User: The target is deoxyuridine 5'-triphosphate nucleotidohydrolase from Paramecium bursaria Chlorella virus 1, and the binder is a 67-residue minibinder.

Target sequence: MSSLLVKKLVESATTPMRGSEGAAGYDISSVEDVVVPAMGRIAVSTGISIRVPNGTYGRIAPRSGLAYKYGIDVLAGVIDSDYRGELKAILYNTTERDYIIKKGDRIAQLILEQIVTPDVAVVLELEDTARGGGGFGSTGI

Starting binder: GAEELIDRLFRLLRRAADARGRGEPIDPALYREMKEVARELRELNDPNYELDIRLSNGDYRIRIVRR

Predicted starting complex, target first:
């Protein structure tokens, strides 16, 4: 698997880093001071662009501490393997209180996920399975 | 300089955000102080910062990017 490549678009940008050997994501930091409005959303600049390893895409995911303590979630967050624009974290504030971001704050994490993207083949029928159309754990009596 | 004024603006902003989180209007004296710090920041015209500061009608929208 190739490296995660990072280009700093501004000198003050923070390089993504995993906080420990077992961390699933790379910390993503704000390059700006900004308010995430109560019950609102905003795209926060990171000052970086990336190239993900072949066979992967990037997912911008919430930090558990921000979600639990301050109600900050991440909307969207799919980073296609050919995207070279600035990474932005779309933060959603689920609370009645404005959330304040200072530059350098870790606002999200980047997770690299392996995927497949085969051609789509349209068919007239799909083969039956034991589950059939029962999607909610139904097993019939 | 600019960093000191930005830090001061965001300390005031935390107090304003707390008030709004309680469903309260922002103290007029606090709001005036925010406007004054914003004016000082704009007057500095520091080229290392891009400022988007809007303070009107008891509301605020603040975004500051360091270049």
């Amino acid at each position: 698997m190739s490296s995660l490549l990072v280009k700093k678009l501004v000198e003050s940008a923070t390089t993504p880093m995993r906080g420990s050997e077992g961390a699933a994501g790379y910390d993503i930091s704000s390059v700006e001071d900004v308010v995430v409005p109560a019950m609102g959303r905003i795209a926060v600049s990171t000052g970086i662009s990336i190239r993900v390893p072949n066979g992967t895409y990037g997912r911008i995911a919430p930090r558990s501490g921000l979600a639990y303590k301050y109600g900050i979630d991440v909307l969207a967050g799919v980073i296609d393997s050919d995207y070279r624009g600035e990474l932005k974290a779309i933060l959603y504030n689920t609370t009645e209180r404005d959330y304040i971001i200072k530059k350098g704050d870790r606002i999200a994490q980047l997770i690299l996920e392996q995927i497949v993207t085969p051609d789509v083949a349209v068919v007239l029928e799909l083969e039956d399975t034991a589950r059939g159309g029962g999607g909610f754990g139904s097993t019939g009596i | 300089g600019a960093e000191e004024l930005i830090d001061r603006l965001f300390r005031l902003l935390r107090r304003a955000a707390d008030a709004r989180g309680r469903g309260e209007p922002i103290d007029p004296a606090l709001y005036r102080e925010m406007k004054e710090v914003a004016r000082e920041l704009r007057e500095l015209n520091d080229p290392n910062y891009e400022l988007d500061i809007r303070l009107s009608n008891g509301d605020y929208r603040i975004r500051i990017v360091r270049r």

What does the site look like?

Model: The target's strands mix acidic Glu32 and Asp33 with hydrophobic Val34, Val35, Ile42 and Ile100. Its loops add Ser12, Val31 and charged residues including Arg97, Asp98, Lys102 and Lys103. All structures and binding effects here are computed, not measured. The starting binder, our first baseline, has no reliably predicted position on the target.

User: Is R63W affinity-enhancing, affinity-reducing or affinity-neutral?

Model: Affinity-reducing, by prediction. The mutation replaces a flexible, positive arginine on the binder's second strand with a bulky aromatic. Neither design can be placed with confidence, so contacts cannot explain the difference. The baseline stays.

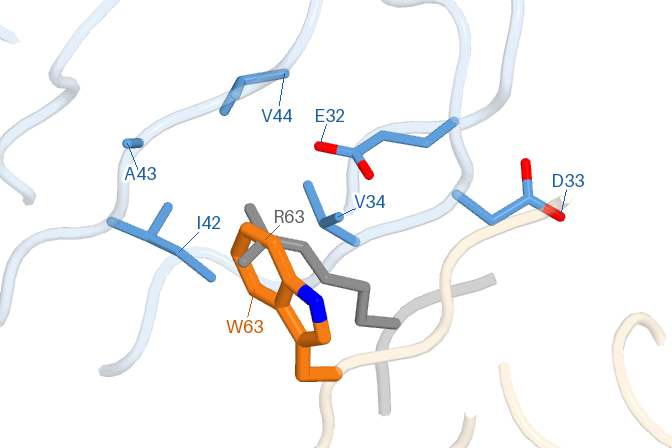
R63W, with the old side chain gray, the new one orange, and target residues including Glu32, Val34 and Ile42 blue. Dashes in these pictures mark polar contacts in a single prediction; a bond that most other predictions lack is treated as absent in the text.

User: Is R66Y an improvement or a regression?

Model: A predicted improvement, and it becomes the baseline. The binder now takes a definite position. Its Tyr66, on the second strand, rests against target Ser12 and Lys103 and forms a backbone hydrogen bond with target Val31. A neutral ring probably suits the neighbouring lysine better than a positive arginine does.

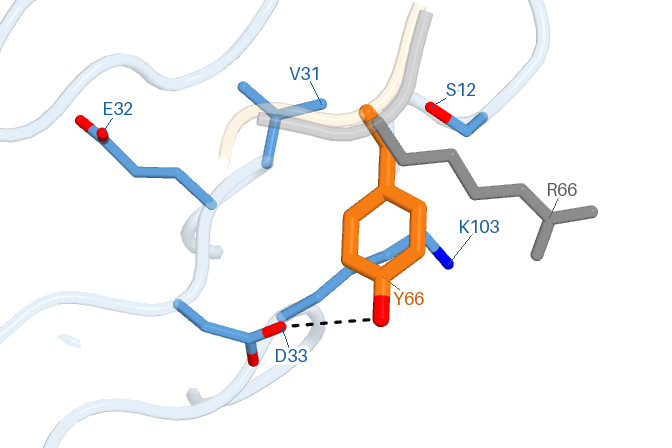
R66Y with target Ser12, Val31 and Lys103.

User: I only have budget for candidates that improve binding. Does I62M+R63W qualify?

Model: It doesn't; predicted binding falls sharply. In the baseline, binder Ile62 pairs its backbone with target Val35. Binder Arg63 forms a salt bridge with target Glu32, lies against Val34 and Ile42, and hydrogen-bonds to the Ala43 backbone. The candidate has no dependable placement. Tryptophan cannot supply that salt bridge, though either mutation could contribute.

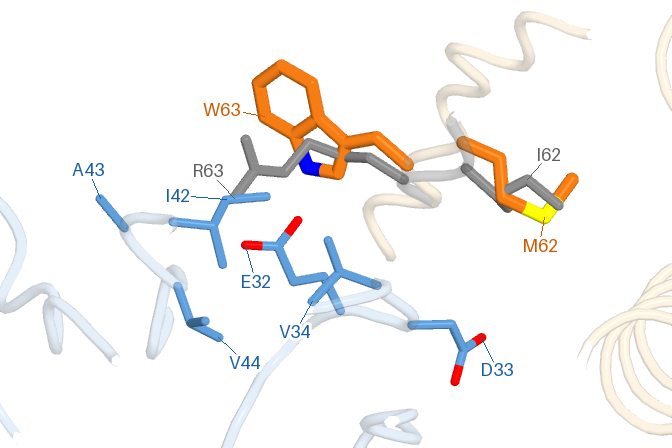
I62M+R63W laid onto the baseline's pose, with target Glu32, Val34, Ile42 and Ala43.

User: Is D7L better, worse or the same as the baseline?

Model: Worse in the prediction. Asp7, on the binder's first helix, forms a salt bridge with target Lys102. Leucine has no charge to offer, and the binder's position becomes uncertain, suggesting that this pairing helps hold the helix in the current baseline.

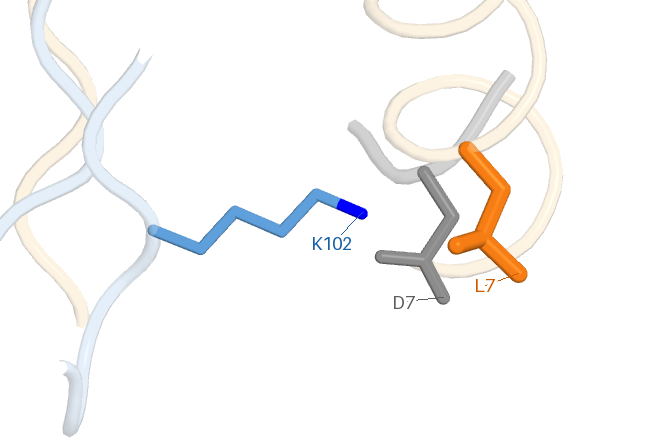
D7L with target Lys102.

User: How would you categorise F10L+L13V?

Model: Affinity-enhancing, as modelled, and both mutations carry forward. On the binder's first helix, Phe10 touches target Asp33, Ile100 and Lys102, whereas Leu10 keeps Asp33 and Lys102. Binder Leu13 touches target Val35 and Ile100, whereas Val13 keeps Ile100. Meanwhile, binder Ile62 gains packing against target Val35, and binder Glu3 gains a salt bridge with target Lys103. Smaller side chains may let the binder settle more comfortably, but neither mutation can be credited alone.

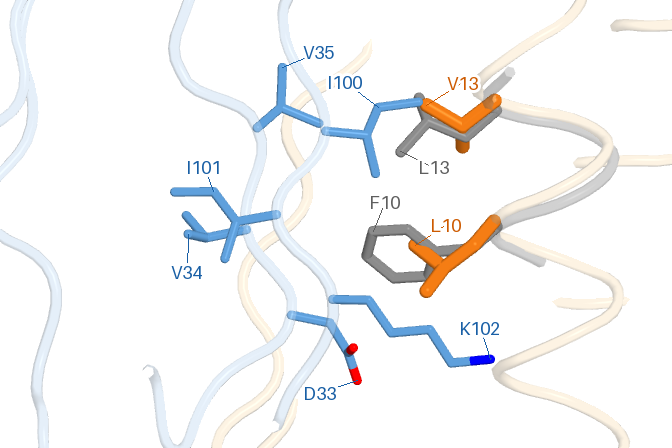
F10L+L13V with target Asp33, Val35, Ile100 and Lys102.

User: In terms of binding, is G21E an improvement or a regression?

Model: A predicted regression. Gly21, on the binder's first helix, only grazes target Glu96 and Arg97. Glu21 packs against Arg97 and forms a salt bridge with it, so the contacts don't explain the decline. Nearby Glu96 might repel the added charge. Gly21 stays.

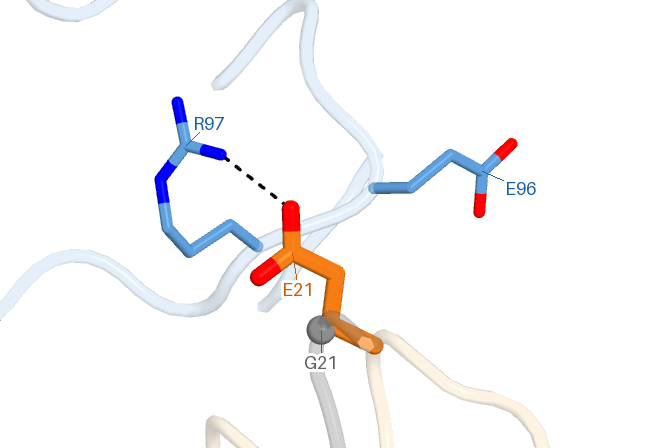
G21E with target Glu96 and Arg97.

User: Does I6V earn a place in my budget?

Model: It doesn't; computed binding is flat. Either side chain at this position on the binder's first helix only brushes target Asp33. The salt bridge from binder Glu3 to target Lys103 disappears without evident cost. The baseline keeps Ile6.

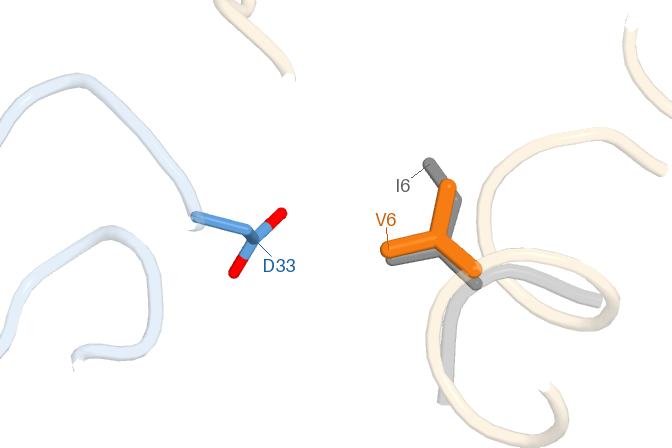
I6V with target Asp33.

User: Is E3L+R63E better, worse or the same?

Model: Much worse, by prediction, with no reliable placement. Leucine removes binder Glu3's salt bridge to target Lys103, while glutamate at 63 puts a negative charge where binder Arg63 pairs with target Glu32. The charge reversal seems the likelier cause, since I6V loses the Glu3 bridge harmlessly, but the mutations are not separated.

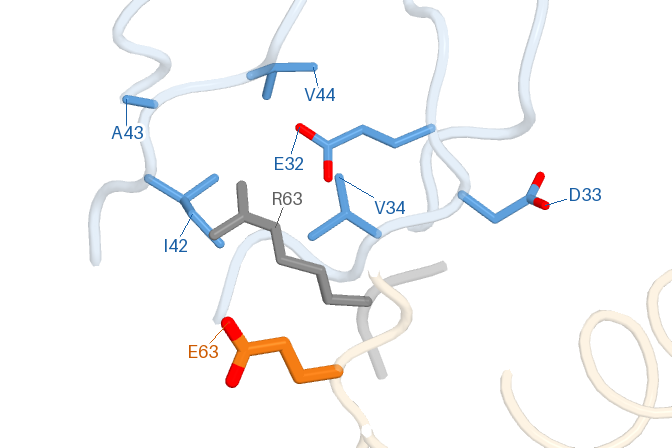
R63E laid onto the baseline's pose, with target Glu32, Val34, Ile42 and Ala43.

User: Categorise Y66R, which restores the starting residue.

Model: It is predicted to be affinity-reducing. Binder Tyr66 lies against target Ser12 and Lys103, with backbone hydrogen bonds to Ser12 and Val31. Arginine gives these up and brings its positive charge close to Lys103. That supports the idea that like charges are unwelcome here, and Tyr66 stays.

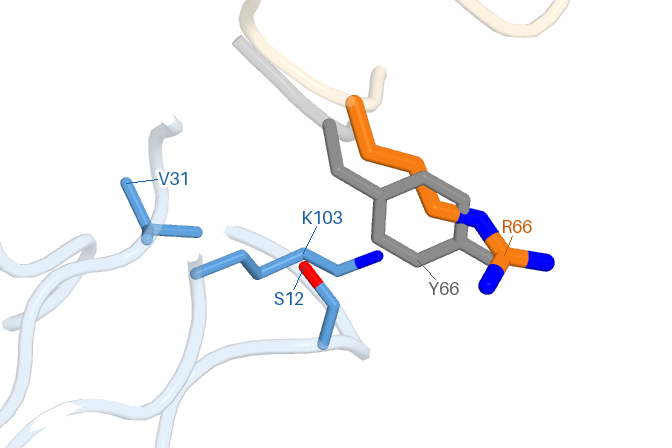
Y66R with target Ser12, Val31 and Lys103.

User: Is R63M+I64V an improvement or a regression over the baseline?

Model: A large predicted regression, leaving the binding position unresolved. Methionine could mimic binder Arg63's packing, but not its salt bridge to target Glu32 or its side-chain hydrogen bonding. Binder Ile64 pairs with target Asp33 through the backbone, which valine could do in principle. Losing arginine is therefore a plausible cause, though not an isolated one.

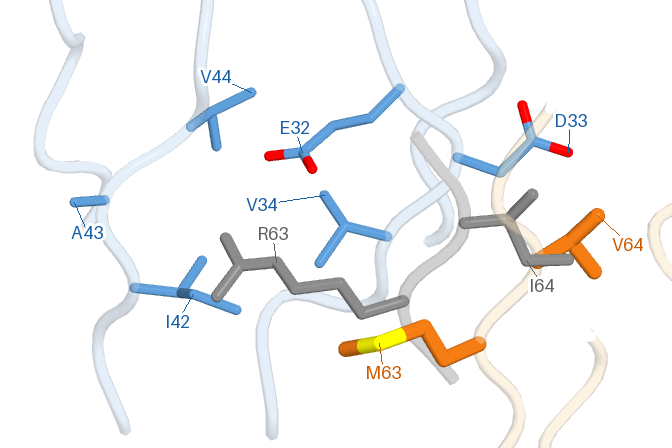
R63M+I64V with target Glu32, Asp33, Val34 and Ala43.

User: Does R14E qualify for my budget?

Model: It qualifies; predicted binding rises greatly, and this becomes the baseline. Arg14, on the binder's first helix, leans on target Ile100. Glu14 keeps that contact and adds a salt bridge and a backbone hydrogen bond with target Arg97. Binder Ala17 also comes to rest on Arg97, while binder Glu3 loses its bridge to target Lys103. Reversing the charge apparently lets the helix engage the target's arginine.

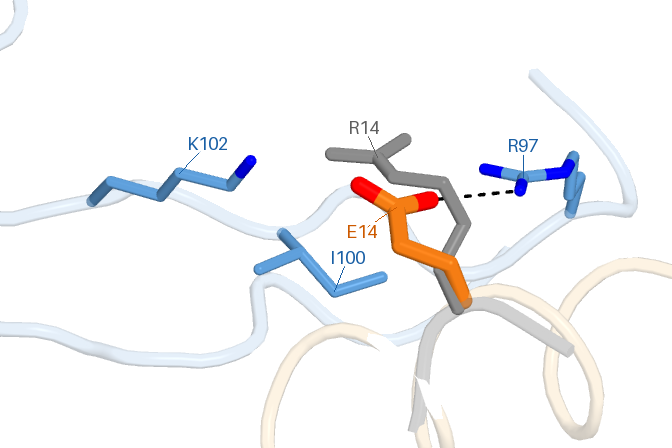
R14E with target Arg97, Ile100 and Lys102.

User: Is D18Y better, worse or the same as that baseline?

Model: Far worse, as computed. Binder Asp18, a helical turn beyond Glu14, also forms a salt bridge with target Arg97, whereas tyrosine merely lies against it. Binder Glu14 abandons Arg97 to pair with target Lys102, and binder Ala17 loses its Arg97 contact. Asp18 seems to hold this whole arrangement together, and it stays.

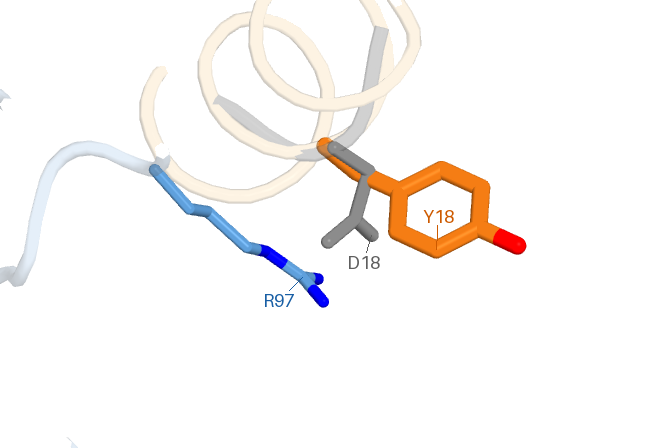
D18Y with target Arg97.

User: How would you categorise I6V on the current baseline?

Model: Affinity-neutral again in the prediction. Both side chains only skim target Asp33. Binder Ile64 picks up packing against Asp33 with no clear benefit. Position 6 looks peripheral, and Ile6 is retained.

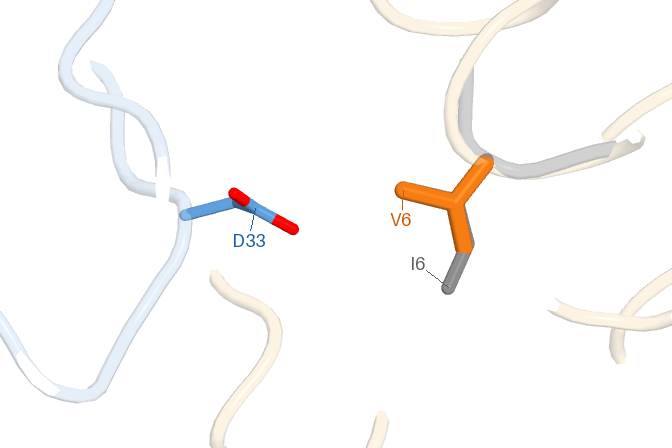
I6V with target Asp33.

User: Is L10F+A17E an improvement or a regression?

Model: A steep predicted regression. In the baseline, binder Leu10 sits against target Asp33 and binder Ala17 against target Arg97. With both enlarged, the binder cannot be placed reliably. Crowding along the helix may outweigh any attraction between glutamate and Arg97, but each mutation's share is unknown.

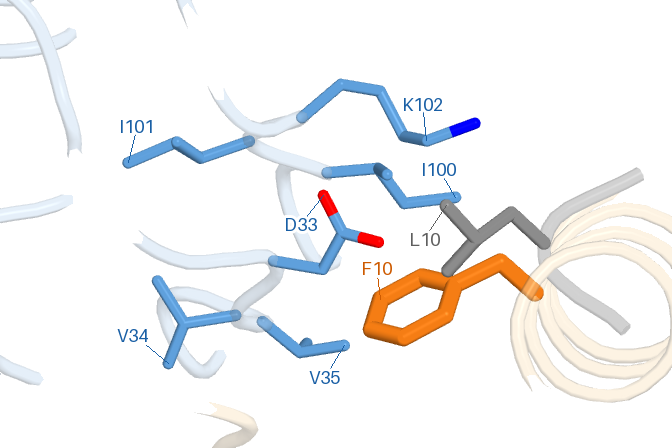
L10F with target Asp33, Val35, Ile100 and Lys102.

User: Is I64H worth my budget?

Model: It isn't; expected binding drops heavily, and no trustworthy position emerges. Binder Ile64 hydrogen-bonds to target Asp33 backbone to backbone, so that contact doesn't directly explain a side-chain preference. Isoleucine's branched, hydrophobic side chain may support the strand better than polar histidine does.

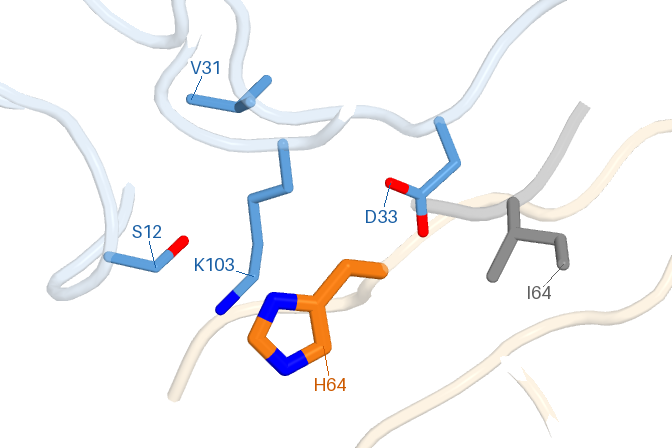
I64H laid onto the baseline's pose, with target Ser12, Val31, Asp33 and Lys103.

User: Is A17G better, worse or the same?

Model: Much worse in the model. Binder Ala17 nestles against target Arg97, whereas glycine only grazes target Asp98. Binder Glu14 loses its backbone hydrogen bond to Arg97 and its packing with target Ile100, and binder Tyr60 loses its packing with target Val35. Alanine's methyl group probably both fills space and steadies the helix.

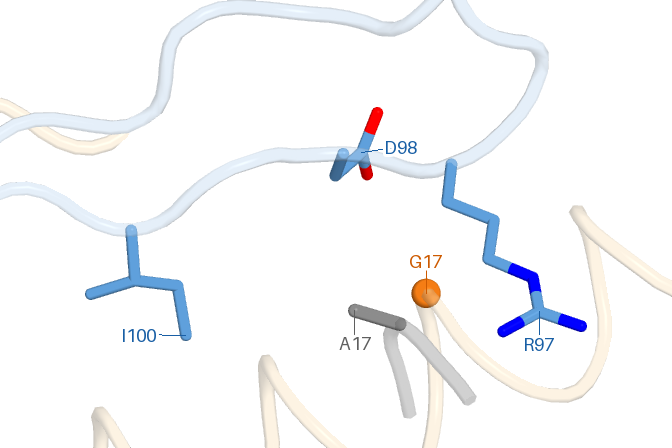
A17G with target Arg97, Asp98 and Ile100.

User: Which category does A17Y fall into?

Model: Strongly affinity-reducing, by prediction. A large ring replaces the binder's small contact with target Arg97, and the placement becomes uncertain. Together with the glycine result, this suggests a snug space that needs a side chain but has little room for one.

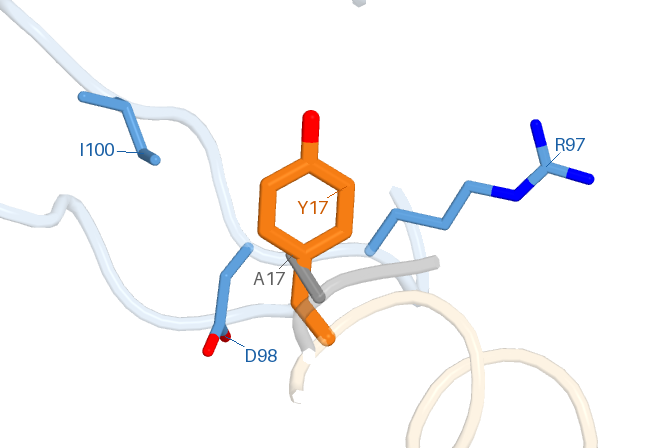
A17Y with target Arg97, Asp98 and Ile100.

User: Is D18E+R63V an improvement or a regression?

Model: A major predicted regression, with no dependable position on the target. Glutamate keeps the charge that binder Asp18 offers target Arg97, but changes its reach. Valine lacks both the charge and the length that binder Arg63 uses around target Glu32, Val34, Ile42 and Ala43. Either mutation could be responsible, and neither is kept.

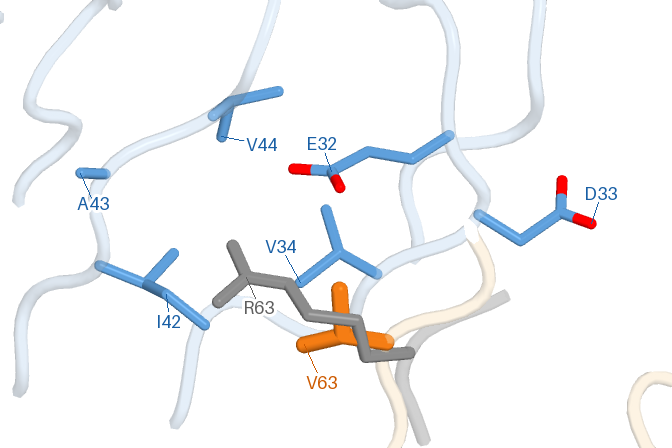
R63V with target Glu32, Val34, Ile42 and Ala43.

User: Which design is best overall?

Model: The one carrying F10L+L13V+R14E+R66Y. It is predicted to bind far better than the start, with a confidently modelled interface.

Final binder: GAEELIDRLLRLVERAADARGRGEPIDPALYREMKEVARELRELNDPNYELDIRLSNGDYRIRIVYR

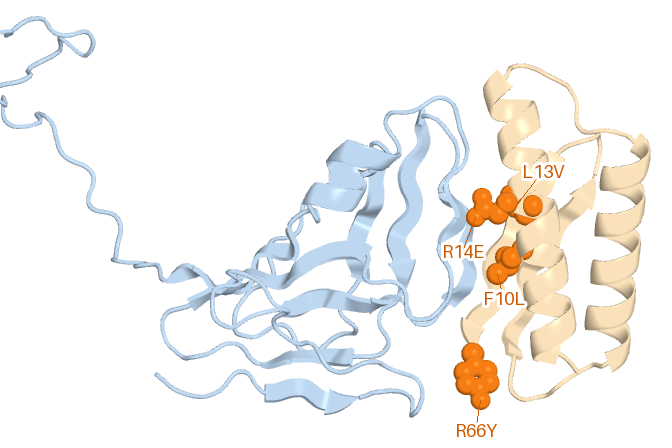
The whole final complex, with the target pale blue, the binder pale orange, and side chains that differ from the start as orange spheres.

User: What does this target want from a binder?

Model: The predictions favor a strand and a helix working together. On the strand, binder Ile62, Ile64 and Tyr66 pair their backbones with target Val35, Asp33 and Val31. Position 64 does better with isoleucine than histidine, and position 66 with a neutral aromatic than a positive charge beside target Lys103. Position 63 favors arginine, which combines packing and hydrogen bonding with a salt bridge to target Glu32. Every candidate replacing it fares worse, although most carry another mutation too.

On the helix, the predictions favor surrounding target Arg97 with acidic Glu14 and Asp18, and a small Ala17 between them. The modest hydrophobic residues Leu10 and Val13 are favored as a pair, facing target Asp33 and Ile100. Binder Arg20 and Tyr60 also engage target Asp98, and binder Val65 touches target Glu32, though no candidate tests them.

The predictions argue against glycine or bulk at binder position 17, tyrosine at 18, leucine at 7 and glutamate at 21. That last case shows that an extra salt bridge does not by itself improve predicted binding.